The target is the 50S ribosomal protein L7ae from Monoglobus, a member of a family of RNA-binding proteins.

Target sequence: MSDEKLLRFIGLAMKAGKLMLGDGRAVESIRAGKAKLVLISKDASDNTKKKYRNMCEYRNLKLLDIFSDRNEFGQCIGRDFAVVAAVEDDGFAKRIVELAERVDE

The binder is a nanobody (VHH), with this starting sequence: QVQLAETGGGLVQPGGARTLSCAASESVESMLEMGWYRQAPGKPRELVAEIDIFGSTFYGDSLKGRFTISRDNAANTVNLQMNNLAPEDTALYYCNAAGLRWGTLQEYWGQGTQVTVSS

Predicted structure:
């Protein structure tokens, strides 16, 4: 239930134009200082997770491991799959983190 | 701007029930999330319940399944049905909403309505 709400809310961020999807756009968003939160699928490779962990730590940016695989992540935003995305809005970022914490409970 | 108005508060006997309503100046269907928070004297504000634009709900841990949030699109309200009320439910209850304005998520709060549970 909480997982479903989280994924639907990420879809709203995409519709609002606040979700930069994919490795290229996510890196660009992080480097430009626009990213407020980075989302990564649970099944991202160890190398991918290490890359984004390092980038986010350097910039004091939160990296959130969502509890969905790339197919579930992709479906919530109208794509076949998604591995990584950057959230470019403080309000969406704050709310996504709150929803993810409820899923961990 | 968006305005939220709570009604339904008041004095209730233990074990009683009460429905709170939050009327919105914009359609409740257009809000990404709406919900209820409460604050008892000397305590931090805590989440009671939320409902999103898809109808998915979430409840705070302390409620033991006694409360139900719902949307009433015909009345343009978000309602909190509270059952089996106890003195620990005494608090000021606030309606809360989040919606988009110019592509940015904005948060709104009502003024609150008091619920007091006492014999």
């Amino acid at each position: 239930m909480s997982d479903e709400k989280l994924l639907r809310f990420i879809g709203l961020a995409m519709k609002a134009g606040k979700l930069m999807l994919g490795d290229g756009r996510a890196v660009e968003s992080i480097r430009a200082g626009k990213a407020k939160l980075v989302l990564i699928s649970k099944d991202a490779s160890d190398n991918t997770k290490k890359k984004y962990r390092n980038m986010c730590e350097y910039r004091n940016l939160k990296l959130l491991d969502i509890f969905s695989d790339r197919n579930e992540f992709g479906q919530c935003i109208g794509r076949d799959f998604a591995v990584v995305a950057a959230v470019e809005d403080d309000g969406f970022a704050k709310r996504i983190v709150e929803l993810a914490e409820r899923v961990d409970e | 701007q968006v305005q939220l108005a709570e009604t339904g508060g008041g004095l209730v006997q233990p074990g009683g029930a009460r429905t709170l309503s939050c009327a919105a100046s914009e359609s409740v269907e257009s809000m990404l999330e709406m919900g209820w928070y409460r604050q008892a004297p000397g305590k931090p504000r805590e989440l009671v319940a939320e409902i999103d634009i898809f109808g998915s709900t979430f409840y705070g841990d302390s409620l033991k399944g006694r409360f139900t949030i719902s949307r009433d699109n015909a009345a343009n309200t978000v309602n909190l049905q509270m059952n089996n009320l106890a003195p620990e439910d005494t608090a000021l209850y606030y309606c809360n909403a989040a919606g988009l304005r110019w592509g940015t998520l904005q948060e709104y709060w009502g003024q609150g309505t008091q619920v007091t549970v006492s014999s």

The site is largely helical, spanning target residues M1 to K18 and D89 to R102. It combines hydrophobic side chains (F9, L12, F92) with many lysines and arginines and a few acidic residues. Numbering runs sequentially along each chain and follows no antibody scheme. All structures and effects here are computed predictions, plausible but untested by experiment. Each mutant is compared with the baseline, the best design so far.

## Mutant 1

Q: What do S56->A and F58->A do in the binder's CDR2?

A: They are predicted to be harmless but no improvement, so the start remains the baseline. A hydroxyl and an aromatic ring are removed, but neither design has a reliable position on the target from which to read contacts.

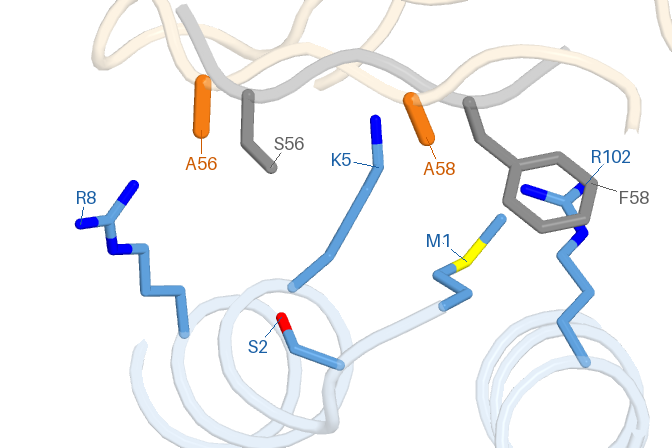
S56->A and F58->A, with old side chains in gray, new ones in orange, and target M1, S2, K5, R8 and R102 in blue. In every panel, a dashed line is a polar contact in that particular model; the text goes by what most predictions agree on, which may be fewer bonds.

## Mutant 2

Q: How does E50->G, in CDR2, fare?

A: It is expected to hurt and is dropped. Glycine removes a negative charge and loosens the backbone, but with docking uncertain, the cause is unknown.

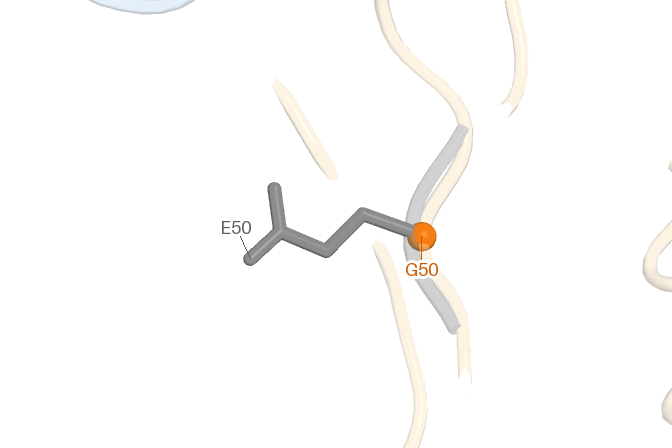
E50->G, with the old binder overlaid on the new pose and no target residue near enough to draw.

## Mutant 3

Q: What follows from D52->E in CDR2 with G103->Y in CDR3?

A: The pair is predicted to be harmful and is not kept. One swap lengthens an acid and the other adds a ring, but no dependable contacts explain the result.

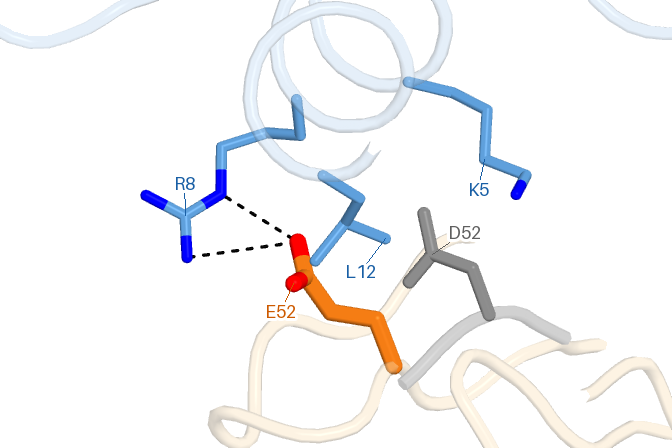
D52->E with target K5, R8 and L12.

## Mutant 4

Q: What if D52->E comes with F54->G in CDR2 and L105->I in CDR3?

A: This combination is also expected to hurt, and the baseline stands. It removes a ring and reshapes two other side chains, but the binder's placement is unresolved and no single swap can be blamed.

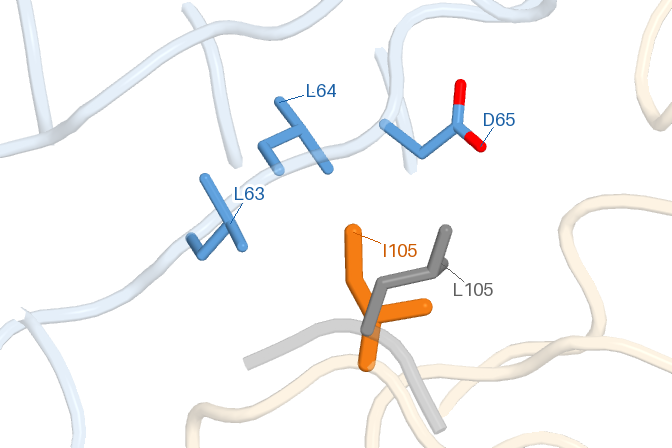
L105->I with target L63, L64 and D65, the old binder overlaid on the new pose.

## Mutant 5

Q: What is the effect of F58->R in CDR2?

A: The swap is predicted to be harmful and is discarded. A positive charge might suit this basic site poorly, though there is no trustworthy pose to support that inference.

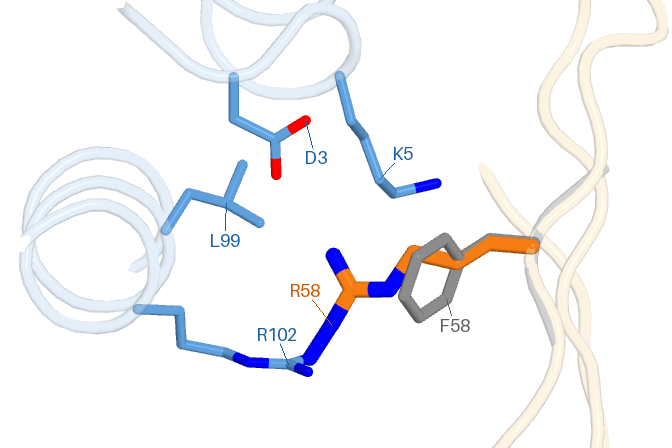
F58->R with target D3, K5, L99 and R102, the old binder overlaid on the new pose.

## Mutant 6

Q: How does G103->W affect the design?

A: It is expected to hurt, so glycine stays. A bulky ring could restrict the shape of CDR3, but the modelled complex is too uncertain to tell.

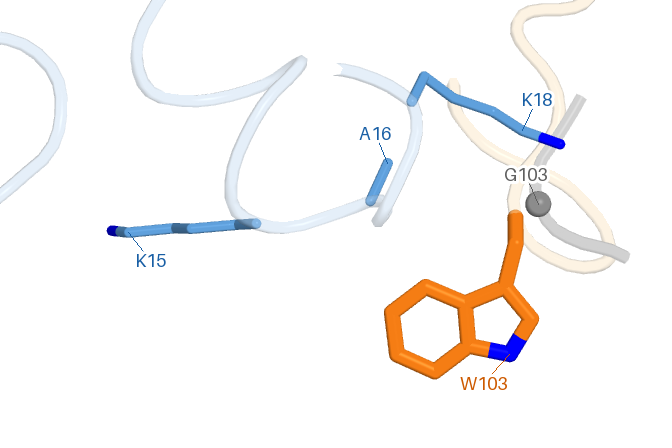
G103->W with target K15, A16 and K18.

## Mutant 7

Q: What about I51->G and F58->V in CDR2, plus L100->E in CDR3?

A: Together they are predicted to be harmful, and none is kept. Two hydrophobic side chains shrink and a third becomes charged, with no reliable contacts to show which matters.

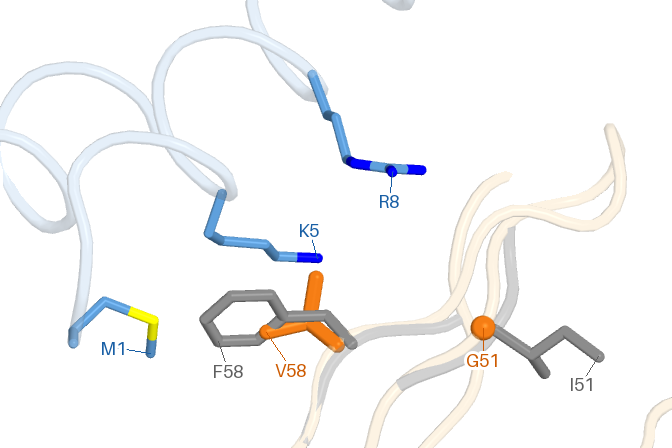
I51->G and F58->V with target M1, K5 and R8, the old binder overlaid on the new pose.

## Mutant 8

Q: How does the CDR2 pair I51->S and F58->T compare?

A: It is expected to hurt, leaving the baseline unchanged. Small polar groups replace hydrophobic ones, but docking remains unsettled and offers no explanation.

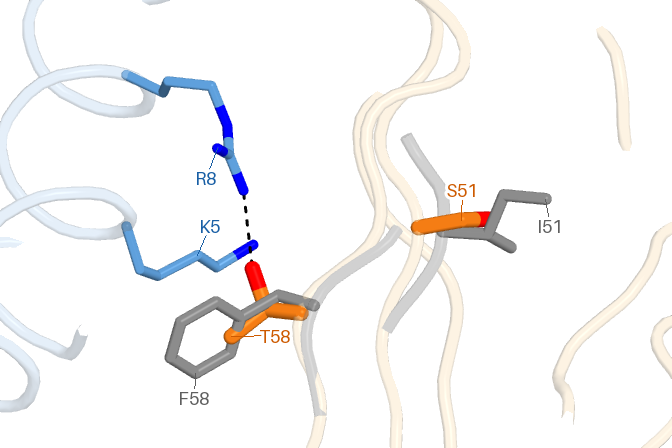
I51->S and F58->T with target K5 and R8, the old binder overlaid on the new pose.

## Mutant 9

Q: What does L32->S do in CDR1?

A: Serine is predicted to be harmful, so leucine stays. Lost hydrophobic surface is a possible cause, although neither design is placed well enough to check.

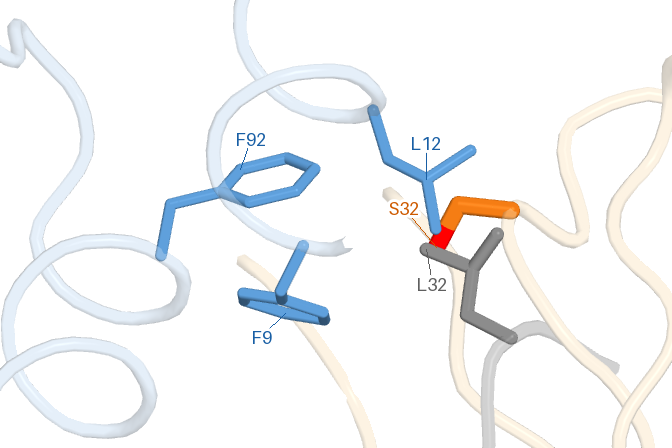
L32->S with target F9, L12 and F92.

## Mutant 10

Q: What happens with T57->W in CDR2 and A98->H in CDR3?

A: The pair is expected to help greatly and becomes the baseline. The binder now takes a well-defined position, in which its H98 rests against target R95, while its W57 makes no lasting target contact. Histidine's ring may offer the arginine a surface that alanine cannot, and tryptophan may shape CDR2 indirectly. Because the swaps come together, neither earns the credit alone.

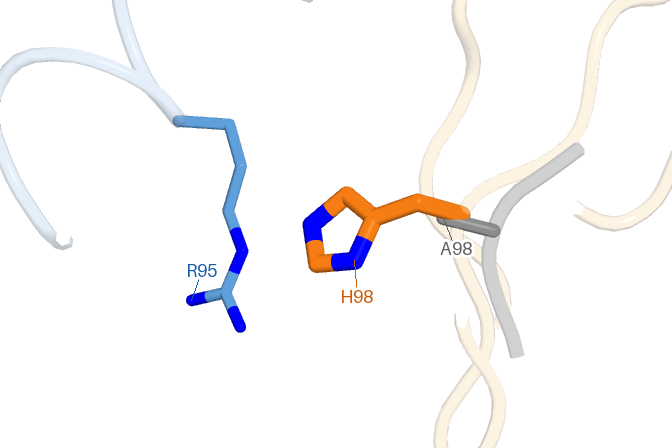
A98->H with target R95.

## Mutant 11

Q: What comes of enlarging a CDR2 ring with F54->W?

A: The swap is predicted to be harmful and is dropped. Phenylalanine touches target L12, and tryptophan reaches K15 as well. Elsewhere, binder Y37 gains a hydrogen bond to target R95, and binder L47 meets target K5. However, binder E33 loses its salt bridge to target R95, and binder E50 loses its bridge to target R102 and its packing against K5. The larger ring may shift the binder at the expense of these charge pairs.

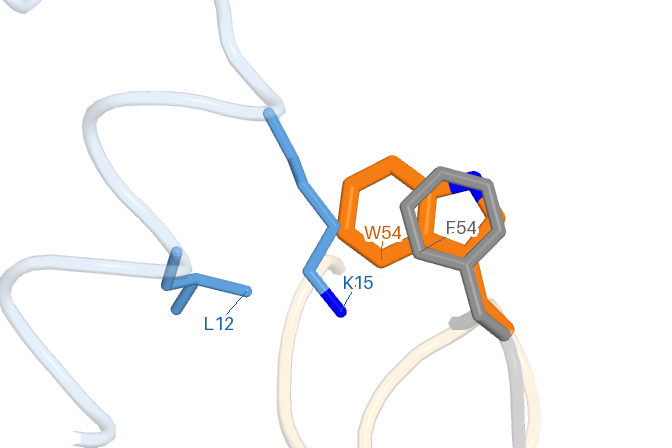
F54->W with target L12 and K15, the old binder overlaid on the new pose.

## Mutant 12

Q: How do F54->D in CDR2, with H98->L and W102->G in CDR3, fare?

A: They are expected to hurt badly, and the baseline holds. Binder D54 gives up the ring's contact with target L12 and only grazes K15. Binder L98 still meets target R95 and adds F9, while binder position 102 has no stable contact before or after. Binder S56 settles against target R8, but binder D52 loses its salt bridge to R8, and binder E33 leaves target F9. Lost hydrophobic packing at L12 is one plausible cause among several.

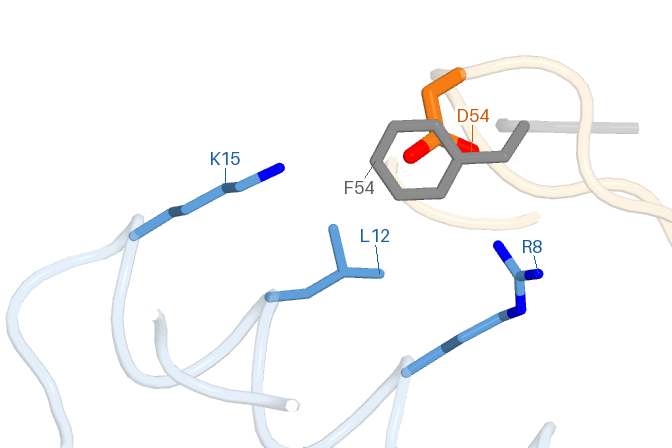
F54->D with target R8, L12 and K15.

## Mutant 13

Q: What does S56->N do in CDR2?

A: It is predicted to be helpful and joins the baseline. Serine only brushes target R8, whereas the longer asparagine lies against it. That closer fit seems to outweigh two losses: the salt bridge from binder D52 to target R8, and the contact of binder E33 with target F9.

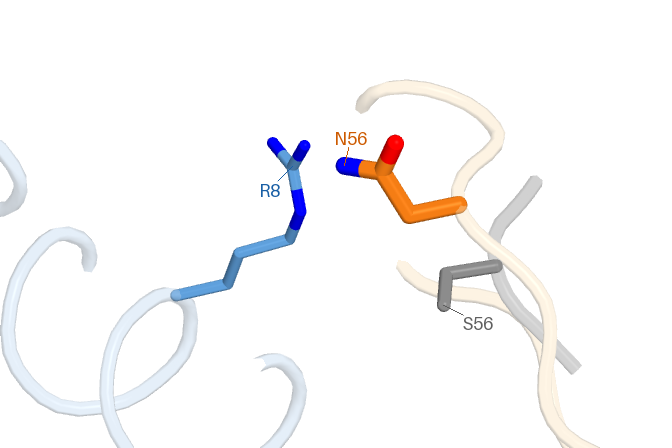
S56->N with target R8.

## Mutant 14

Q: What results from N56->G in CDR2 with L105->F in CDR3?

A: This mutant is predicted to be very harmful and is set aside. Glycine scarcely reaches target R8. Binder F105 keeps leucine's contacts with target F9, G91 and F92 and adds R95, but binder E107 loses its salt bridge to target K94. Binder E33, D52 and F58 gain contacts with target F9, R8 and R102, respectively, apparently without compensating. The missing asparagine, the bulkier ring or both could be responsible.

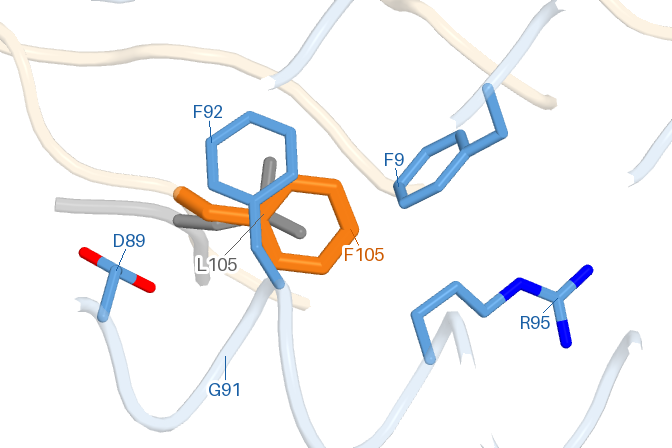
L105->F with target F9, D89, G91, F92 and R95.

## Mutant 15

Q: What about one swap in each CDR: E29->S, F54->Y and T104->H?

A: The trio is expected to help, and all three are carried forward. Binder Y54 preserves the ring's packing against target L12 and K15 and adds a hydrogen bond to K15. Binder H104 hydrogen-bonds to target D89, which threonine hardly reaches. Binder position 29 has no steady partner either way. Binder E33 also regains target F9, and binder F58 meets target E4. The new hydrogen bonds are a likely reason, though no swap is tested alone.

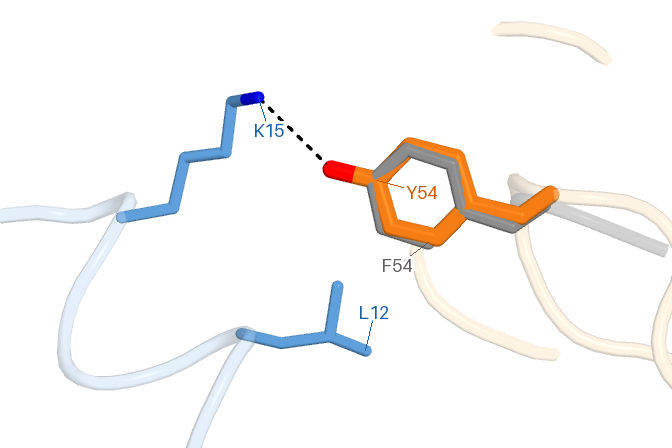
F54->Y with target L12 and K15.

## Mutant 16

Q: How does F58->D in CDR2 combine with H98->L in CDR3?

A: The two are expected to hurt severely, and neither is kept. Binder F58 lies against target E4 and K5, whereas aspartate leaves E4 and forms salt bridges with K5 and R8. Binder L98 touches target F9 as well as R95, binder D52 regains its bridge to target R8, and binder E33 loses target F9. The added bridges do not explain such a decline, which may reflect the loss of either ring.

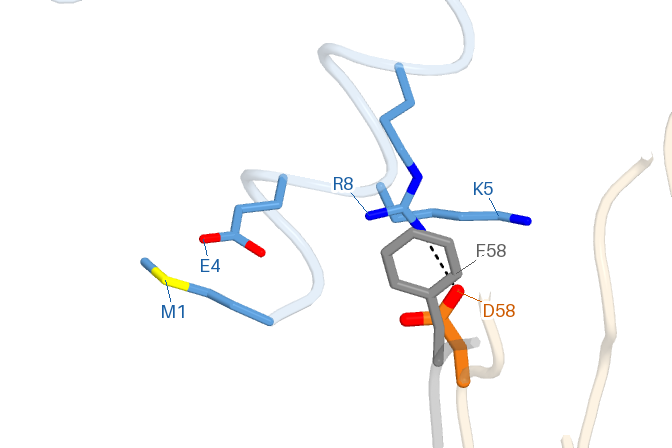
F58->D with target M1, E4, K5 and R8.

## Mutant 17

Q: What is the effect of H98->P in CDR3?

A: Proline is predicted to be very harmful, so histidine stays. Binder H98 sits against target R95, but with proline the whole binder loses its defined position. Proline removes the imidazole ring and constrains the backbone, and either change could unsettle CDR3.

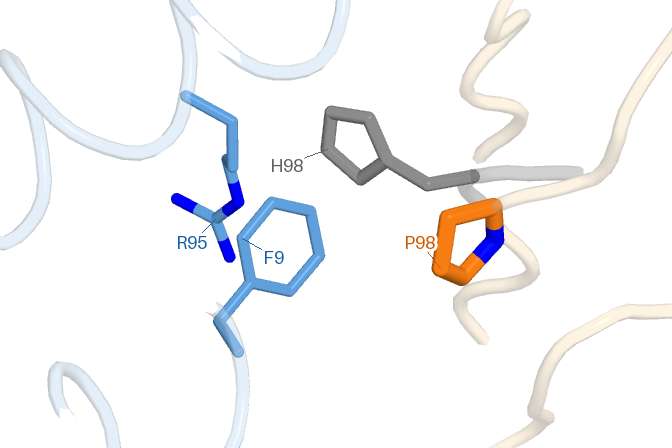
H98->P with target F9 and R95.

## The overall design and its interface

The best design is mutant 15, predicted to be far better than the start. It carries E29->S, F54->Y, S56->N, T57->W, A98->H and T104->H.

Final sequence: QVQLAETGGGLVQPGGARTLSCAASESVSSMLEMGWYRQAPGKPRELVAEIDIYGNWFYGDSLKGRFTISRDNAANTVNLQMNNLAPEDTALYYCNAHGLRWGHLQEYWGQGTQVTVSS

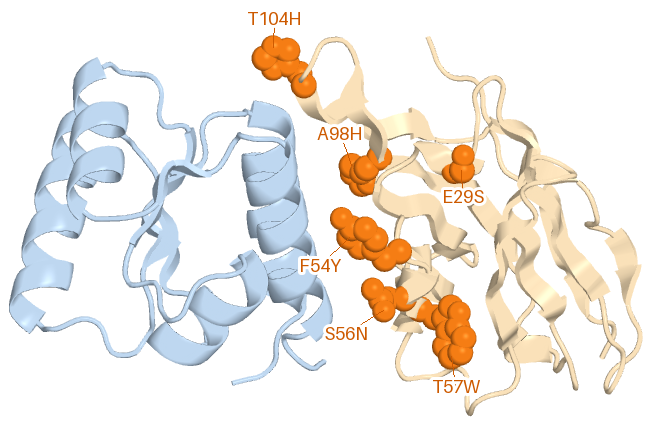
The final complex, with the target in pale blue, the binder in pale orange and side chains that differ from the start as orange spheres.

The predictions favor a binder that covers the target's hydrophobic patch and meets the surrounding positive charges with acids. Binder L32, L100 and L105 gather on target F92, with L105 also covering target F9 and G91. Salt bridges link binder E33 and E50 to target K5 and R95, binder E50 to target R102, and binder E107 to target K94, despite the like charge of target E98 nearby. The backbones of binder G103 and L105 hydrogen-bond to target K18 and D89, respectively.

On the binder, the predictions also favor histidine at 98 against target R95, introduced alongside tryptophan at 57, and asparagine at 56 against target R8. The favored design has phenylalanine at 58 beside target E4 and K5, tyrosine at 54 on target L12 and K15, and histidine at 104 bonding to target D89.

They disfavor proline at binder position 98 and tryptophan at 54, as well as E50->G, L32->S, F58->R and G103->W in the starting design. Combinations that replace the rings at 54 or 58 with aspartate also fare poorly, although both include H98->L, as does the pairing of N56->G with L105->F. Extra contacts or salt bridges alone do not ensure better predicted binding.